Target, protein archease: MKFKFIENLTSDVMFEAYGKDLKELFENSAIALFNVICKISKVKTIKFVEVEIEGENIEDLLINWLQELIALVDIKEMFFSKFEILEISEKKLKAKVYGEKISPEKGETVVKAVTYHNFKLEKNKKGYTTRVVFDI

Starting binder, a nanobody (VHH): EVQLVESGGGLVQAGGSLRLSCAASGSISSFSVMGWYRQAPGKQRVVVASITSRGYANYSNSVKGRFTISRDNAKNTVYLQMNSLKPEDTAVYYCWLRALGGKSYWGQGTQVTVSS

Predicted structure:
């Protein structure tokens, strides 16, 4: 299971994402985000954007990763559907993110920000689990 | 290149207030997020608050309801209004911003000391 959405009472969206390693966790978290933002199965991978993200620790890095993707939707006017982590450590990542220019019919929900509220990131012997709340 | 200058730190009694500011200078095109981190003695640097270019603010649980982040895009400046200060808020506070593409910039830090 890559991720699942958790029912929430307010104007936000909560999901859990999973990965056997950090690369998979971060990629699956991005897929979950774009399942909220757009009809991800209809977004073609004809363009890409390169990103480098820093954080003070892995939790901060994940938040900064997702926040950057939200900002890219607005500033580049693109939706993304493929996320390729090229390098990742607990404090830094490099990635290519693939998509295309926004078509209004492919949009779903505007995500305003990633929140620190109820955020969790845990490692066990089977891998990583994170829980993230988006403000919509 | 971008340079960040913090100001507004100092010594204050518990229950008091301080306002931090951070002005960004240099070649600045667009920032996806601006914010504040803090580092208490012997501890990791942790996020305090952040604010997006559209003005959406996010706060750590320890400061929510007491601190307010804001930004002035015309001045390329981010502010942190810190109310109801507690001794556990004592730390070096770092201004931080992330440019589009993910590159981060950090200020030199400003000391905040809250006495009981």

The site spans a target helix from D60 to K76, the stretch from E52 to E56, and a strand and loop from K112 to H117, with D135 nearby. Numbering is sequential along each chain, with no antibody scheme. All structures and binding effects here are computed, and none is measured.

At the start, binder S32, R98 and the backbone of G101 and G102 converge on target E68, while binder L100 lies against target L72 and I75. In CDR2, R54 pairs with target D74, and Y56 and N58 line the target's K112 to Y116 stretch. Framework residues Y37, R45 and W106 gather around target E56.

Flag on T52L with R54N: a large predicted affinity gain. Binder T52 only grazes the target, whereas L52 rests against target Q67 and A113. Position 54 trades its salt bridge to target D74 for a hydrogen bond to the backbone of target K112, and binder Y56 gains contacts with target A113 and D135. CDR2 seems to fit the strand more closely, though neither substitution can be credited alone. Both carry forward.

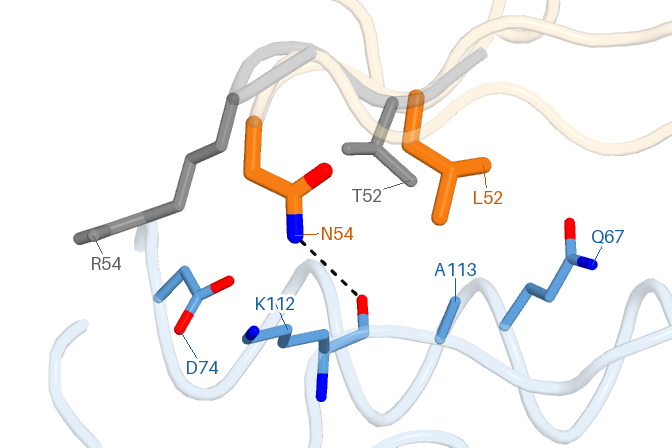
T52L and R54N beside target Q67, D74, K112 and A113, with old side chains gray, new ones orange and target residues blue. Only one of the repeated predictions is pictured each time, with dashes for its possible hydrogen bonds; only those that persist from model to model count as bonds in the text.

L100W with S104K, when placed in the running best, shifts predicted binding very unfavorably. In CDR3, L100 covers target A71, L72, I75 and K76, while S104 hardly reaches target E54. The variant cannot be placed reliably. Tryptophan may be too bulky for that helical patch, but the lysine could also contribute.

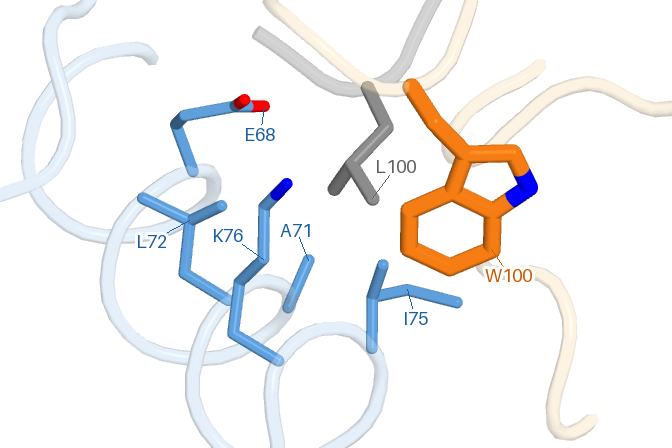
L100W beside target E68, A71, L72, I75 and K76.

According to the structural model, L100F with G101S greatly decreases binding. The backbone of binder G101 hydrogen-bonds to target E52 and E68, next to the leucine's patch. No dependable pose emerges for the variant. Serine may restrict a backbone shape that glycine allows, or the aromatic ring may crowd the helix.

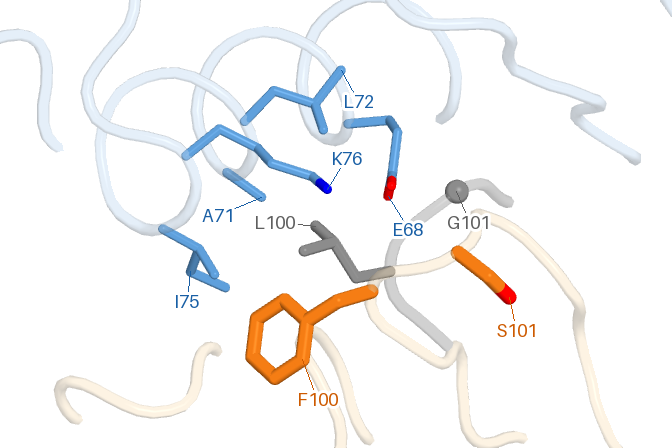
L100F and G101S laid onto the earlier pose, with target E68, A71, L72, I75 and K76.

According to the prediction, L100K with K103E makes the binder much worse at holding the target. The first puts a charge where leucine meets a mostly nonpolar surface. The second brings an acid near target E52, which binder K103 only brushes. Either could be costly, and the new contacts remain uncertain.

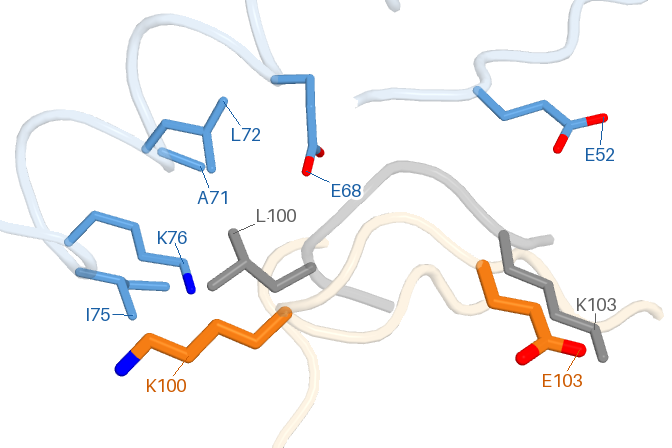
L100K and K103E laid onto the earlier pose, with target E52, E68, A71, L72, I75 and K76.

Relative to the running best, S53Y strengthens the modelled association. This CDR2 serine scarcely meets target I75. Tyrosine lies across target A71, D74 and I75 and hydrogen-bonds to D74, so a ring with a polar tip plausibly suits this mix of nonpolar and acidic surface. S53Y carries forward.

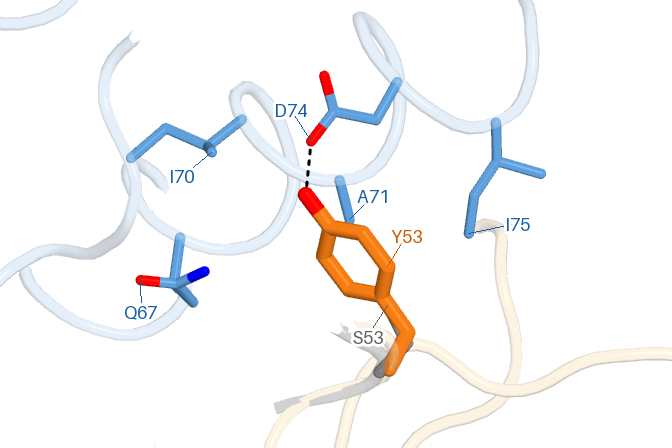
S53Y beside target Q67, I70, A71, D74 and I75.

Variant L100K, assessed against the target, shows a large loss in predicted affinity. Leucine's packing against target A71, L72 and I75 gives way to an unresolved pose. Here lysine alone is enough to do the damage, probably because burying its charge on that patch costs too much lost hydration.

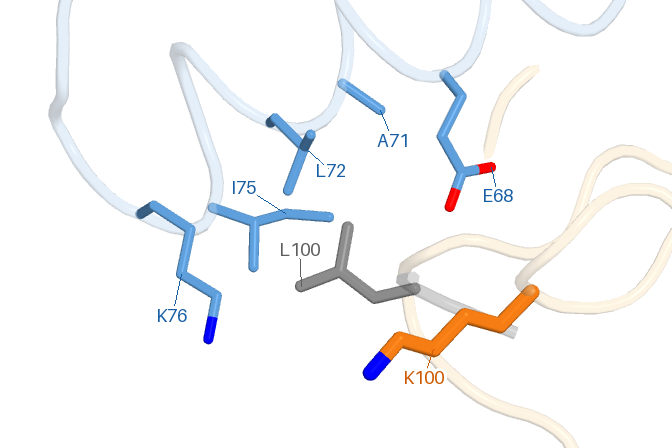
L100K beside target E68, A71, L72, I75 and K76.

Flag on Y56N: a large predicted affinity loss. Binder Y56 rests on target A113 and D135 and hydrogen-bonds to the latter. The shorter asparagine engages target K112 instead. New contacts appear elsewhere, but binder L52 leaves target A113, and binder Y53 loses target A71 and its hydrogen bond to D74. The ring at 56 may help seat all of CDR2.

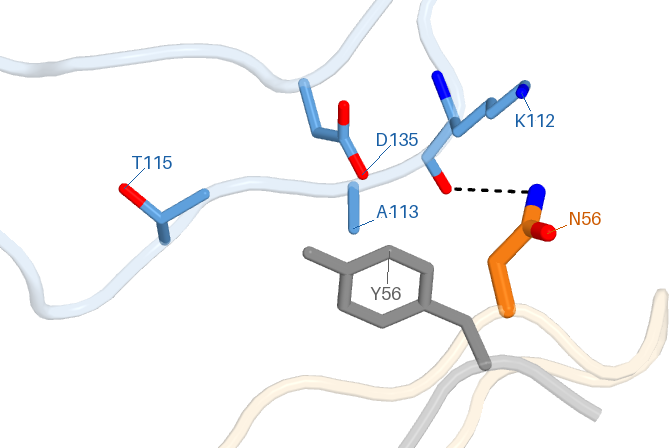
Y56N beside target K112, A113, T115 and D135.

Placed in the running best, Y53S with L100S shifts computed binding sharply for the worse. Binder S53 makes no lasting contact, and S100 keeps only target I75 from the leucine's patch. Binder R98 also loses its hydrogen bond to target N64. Shrinking both side chains probably leaves too much of the helix uncovered.

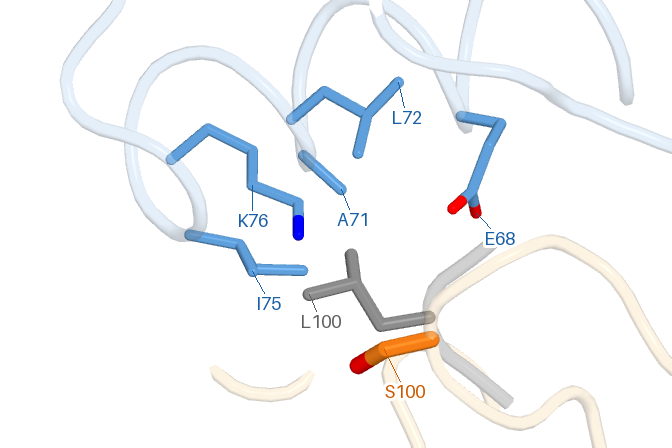
L100S beside target E68, A71, L72, I75 and K76.

In the structural model, F31L with Y56L decreases binding substantially. F31, in CDR1, only skims target I75, while binder Y56 holds target A113 and D135. The variant has no trustworthy pose. Leucine cannot supply the hydrogen bond to D135, and the Y56N result makes position 56 the likelier cause.

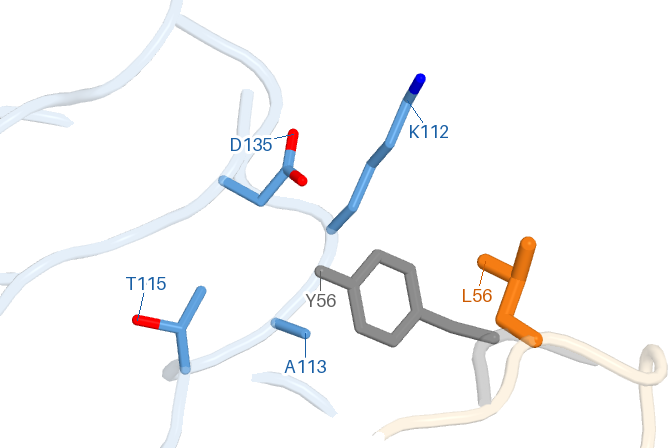
Y56L laid onto the earlier pose, with target K112, A113, T115 and D135.

N58D is predicted to make the binder far worse at holding the target. Binder N58 hydrogen-bonds to the backbone of target V114 and lies against T115 and Y116. With aspartate, the complex is no longer well defined. The side chains are similar in size, which points to the lost amide donor or the added negative charge.

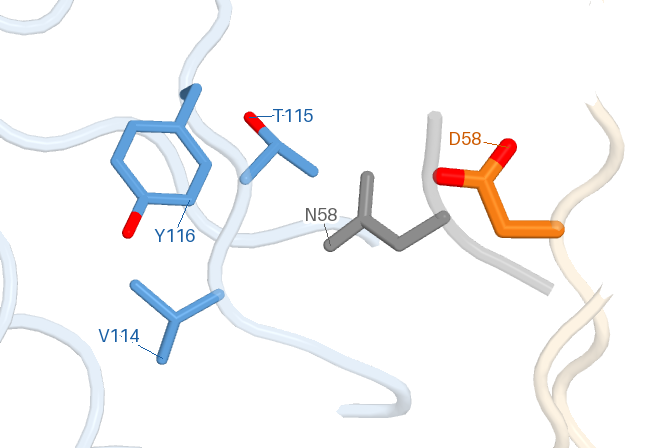
N58D beside target V114, T115 and Y116.

Relative to the running best, Y59F with R98Y greatly weakens the predicted association. Binder Y59 sits at the fringe, near target Y116 and H117, but binder R98 hydrogen-bonds to target N64 and forms a salt bridge with E68. Losing that charge pair is the more plausible cause, although the variant's placement is uncertain and neither substitution is isolated.

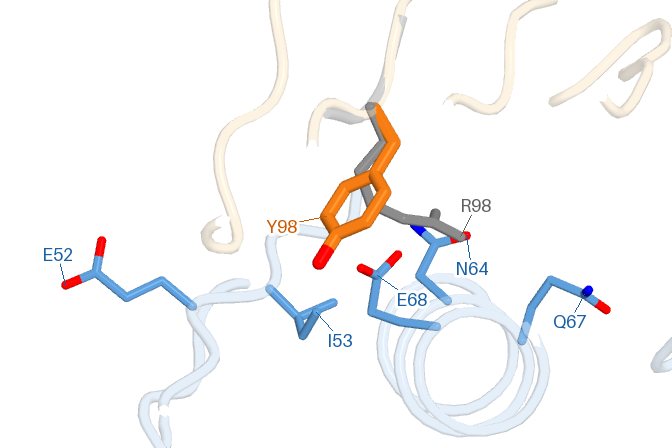
R98Y laid onto the earlier pose, with target E52, I53, N64, Q67 and E68.

Variant N54D with S104H shows a large loss in computed affinity. Binder N54 hydrogen-bonds to the backbone of target K112, while binder S104 is peripheral. There is no reliable new pose to inspect, but aspartate may break that bond or be repelled by nearby target D74. An effect of the histidine cannot be excluded.

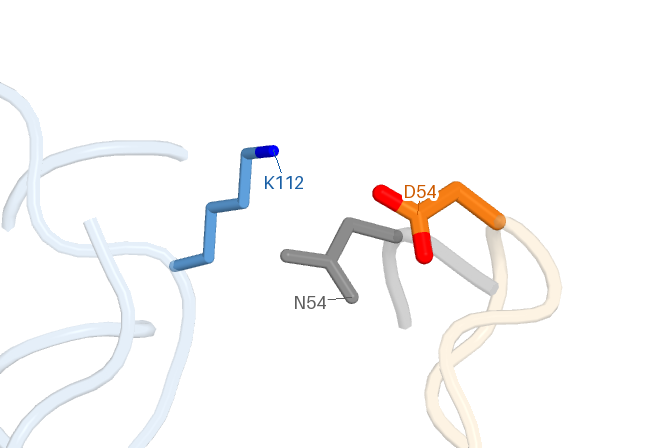
N54D laid onto the earlier pose, with target K112.

Flag on L100F with G101S, now alongside binder Y53: a large predicted affinity loss. Once more, the leucine's packing and the glycine's backbone bonds give way to an uncertain pose. The tyrosine's added contact with the same helix does not rescue the pair.

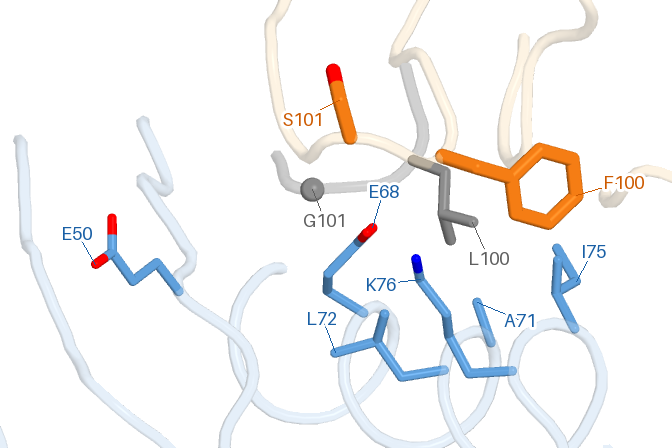
L100F and G101S laid onto the earlier pose, with target E50, E68, A71, L72, I75 and K76.

V33Q with Y59N, when placed in the running best, favorably shifts predicted binding. In CDR1, V33 has no stable contact, whereas Q33 hydrogen-bonds to target N64 and leans on Q67. Binder position 59 stays marginal. Binder R98 exchanges its hydrogen bond to target N64 for one to the E52 backbone and meets target I53, while binder S50 and G101 lose their bonds to target Y116 and E52, respectively. Glutamine's polar reach may explain the gain, but the result belongs to the pair. Both carry forward.

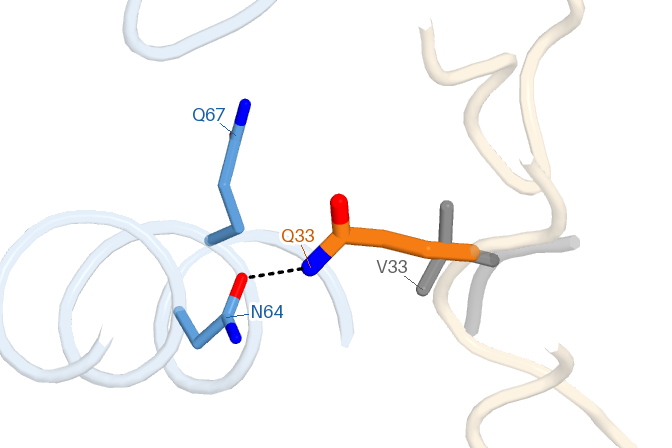
V33Q beside target N64 and Q67.

According to the structural model, N54Q with S104Y sharply decreases binding. Binder Q54 leaves the backbone of target K112 for I70 and D74, and binder Y104 gains target I53 and E54. These added contacts do not explain the loss. As with Y56N, however, binder L52 and Y53 lose target A113 and A71, suggesting a less favorable seating of CDR2.

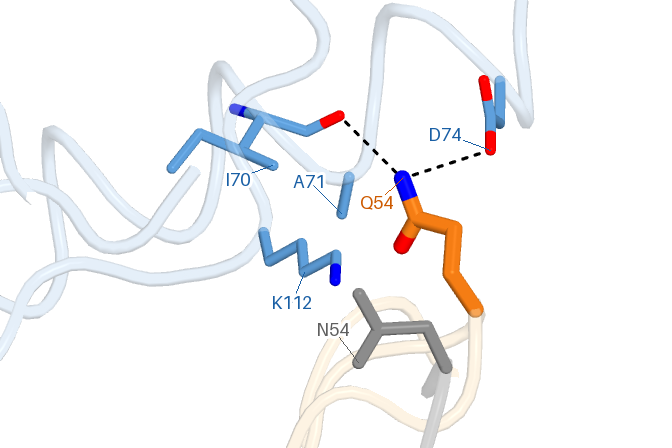
N54Q beside target I70, A71, D74 and K112.

The prediction for Q33R with N59Y is a binder much worse at holding the target. Binder Q33's contacts with target N64 and Q67 give way to a poorly defined complex. Since Y59 is tolerated in earlier designs, suspicion falls on arginine, which may be too long or too highly charged so near binder R98.

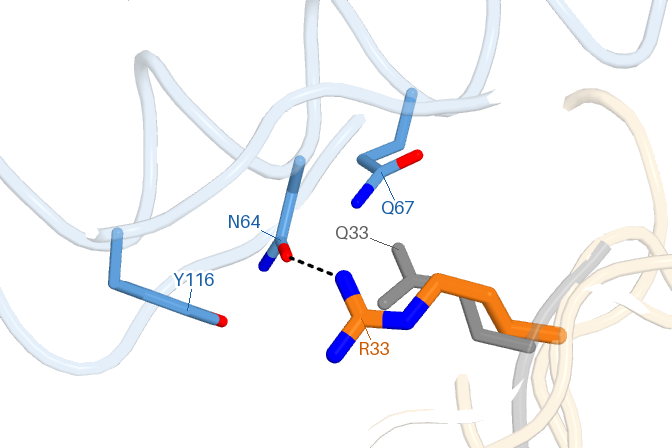
Q33R beside target N64, Q67 and Y116.

Relative to the running best, Y53S leaves the predicted association about the same. Serine gives up the hydrogen bond to target D74 and only grazes A71 and I75, while binder N61 gains contact with target Y116. The contacts do not explain why so little changes. Tyrosine's earlier benefit may depend on the surrounding sequence, which now includes Q33 and N59. The running best keeps Y53.

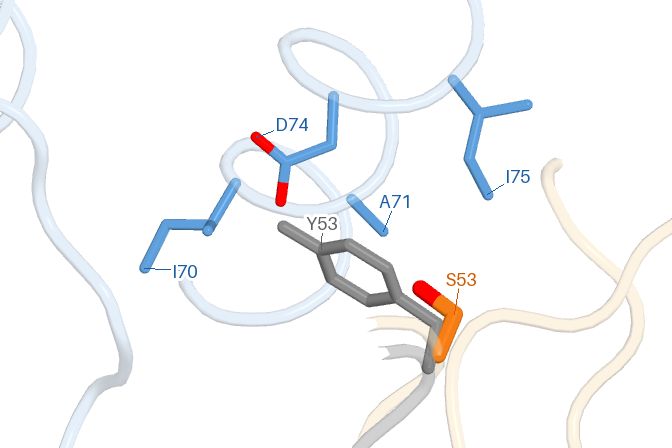
Y53S beside target I70, A71, D74 and I75.

The best design overall carries V33Q, T52L, S53Y, R54N and Y59N. Its interface is modelled with confidence, and it is predicted to bind far better than the start.

Final binder: EVQLVESGGGLVQAGGSLRLSCAASGSISSFSQMGWYRQAPGKQRVVVASILYNGYANNSNSVKGRFTISRDNAKNTVYLQMNSLKPEDTAVYYCWLRALGGKSYWGQGTQVTVSS

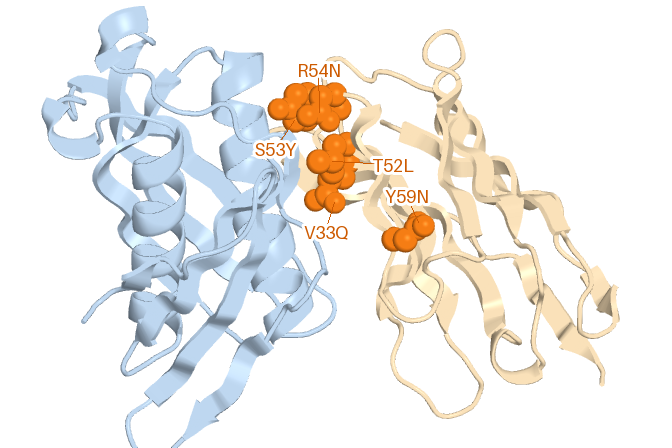
The final complex, with the target pale blue, the binder pale orange and side chains that differ from the start as orange spheres.

The predictions favor a binder that holds the target's helix and its K112 to Y116 stretch together. On the helix, they favor leucine at binder position 100 against target A71, L72 and I75, with binder R98 and G101 retained at target E68 and, less certainly, glutamine at 33 reaching target N64. Along the strand, single substitutions support tyrosine at binder position 56 for target A113 and D135, and asparagine at 58 for the V114 backbone. Binder L52 and N54 are favored as a pair, while Y53 helps in one background and is dispensable in another. The framework contacts around target E56 persist but are untested.

The predictions argue most directly against lysine at binder position 100, asparagine at 56 and aspartate at 58. Paired substitutions also cast doubt on aromatics or serine at 100, replacing R98 or G101, arginine at 33, and aspartate or glutamine at 54. They give no support to adding peripheral contacts when CDR2 loses its fit against the strand.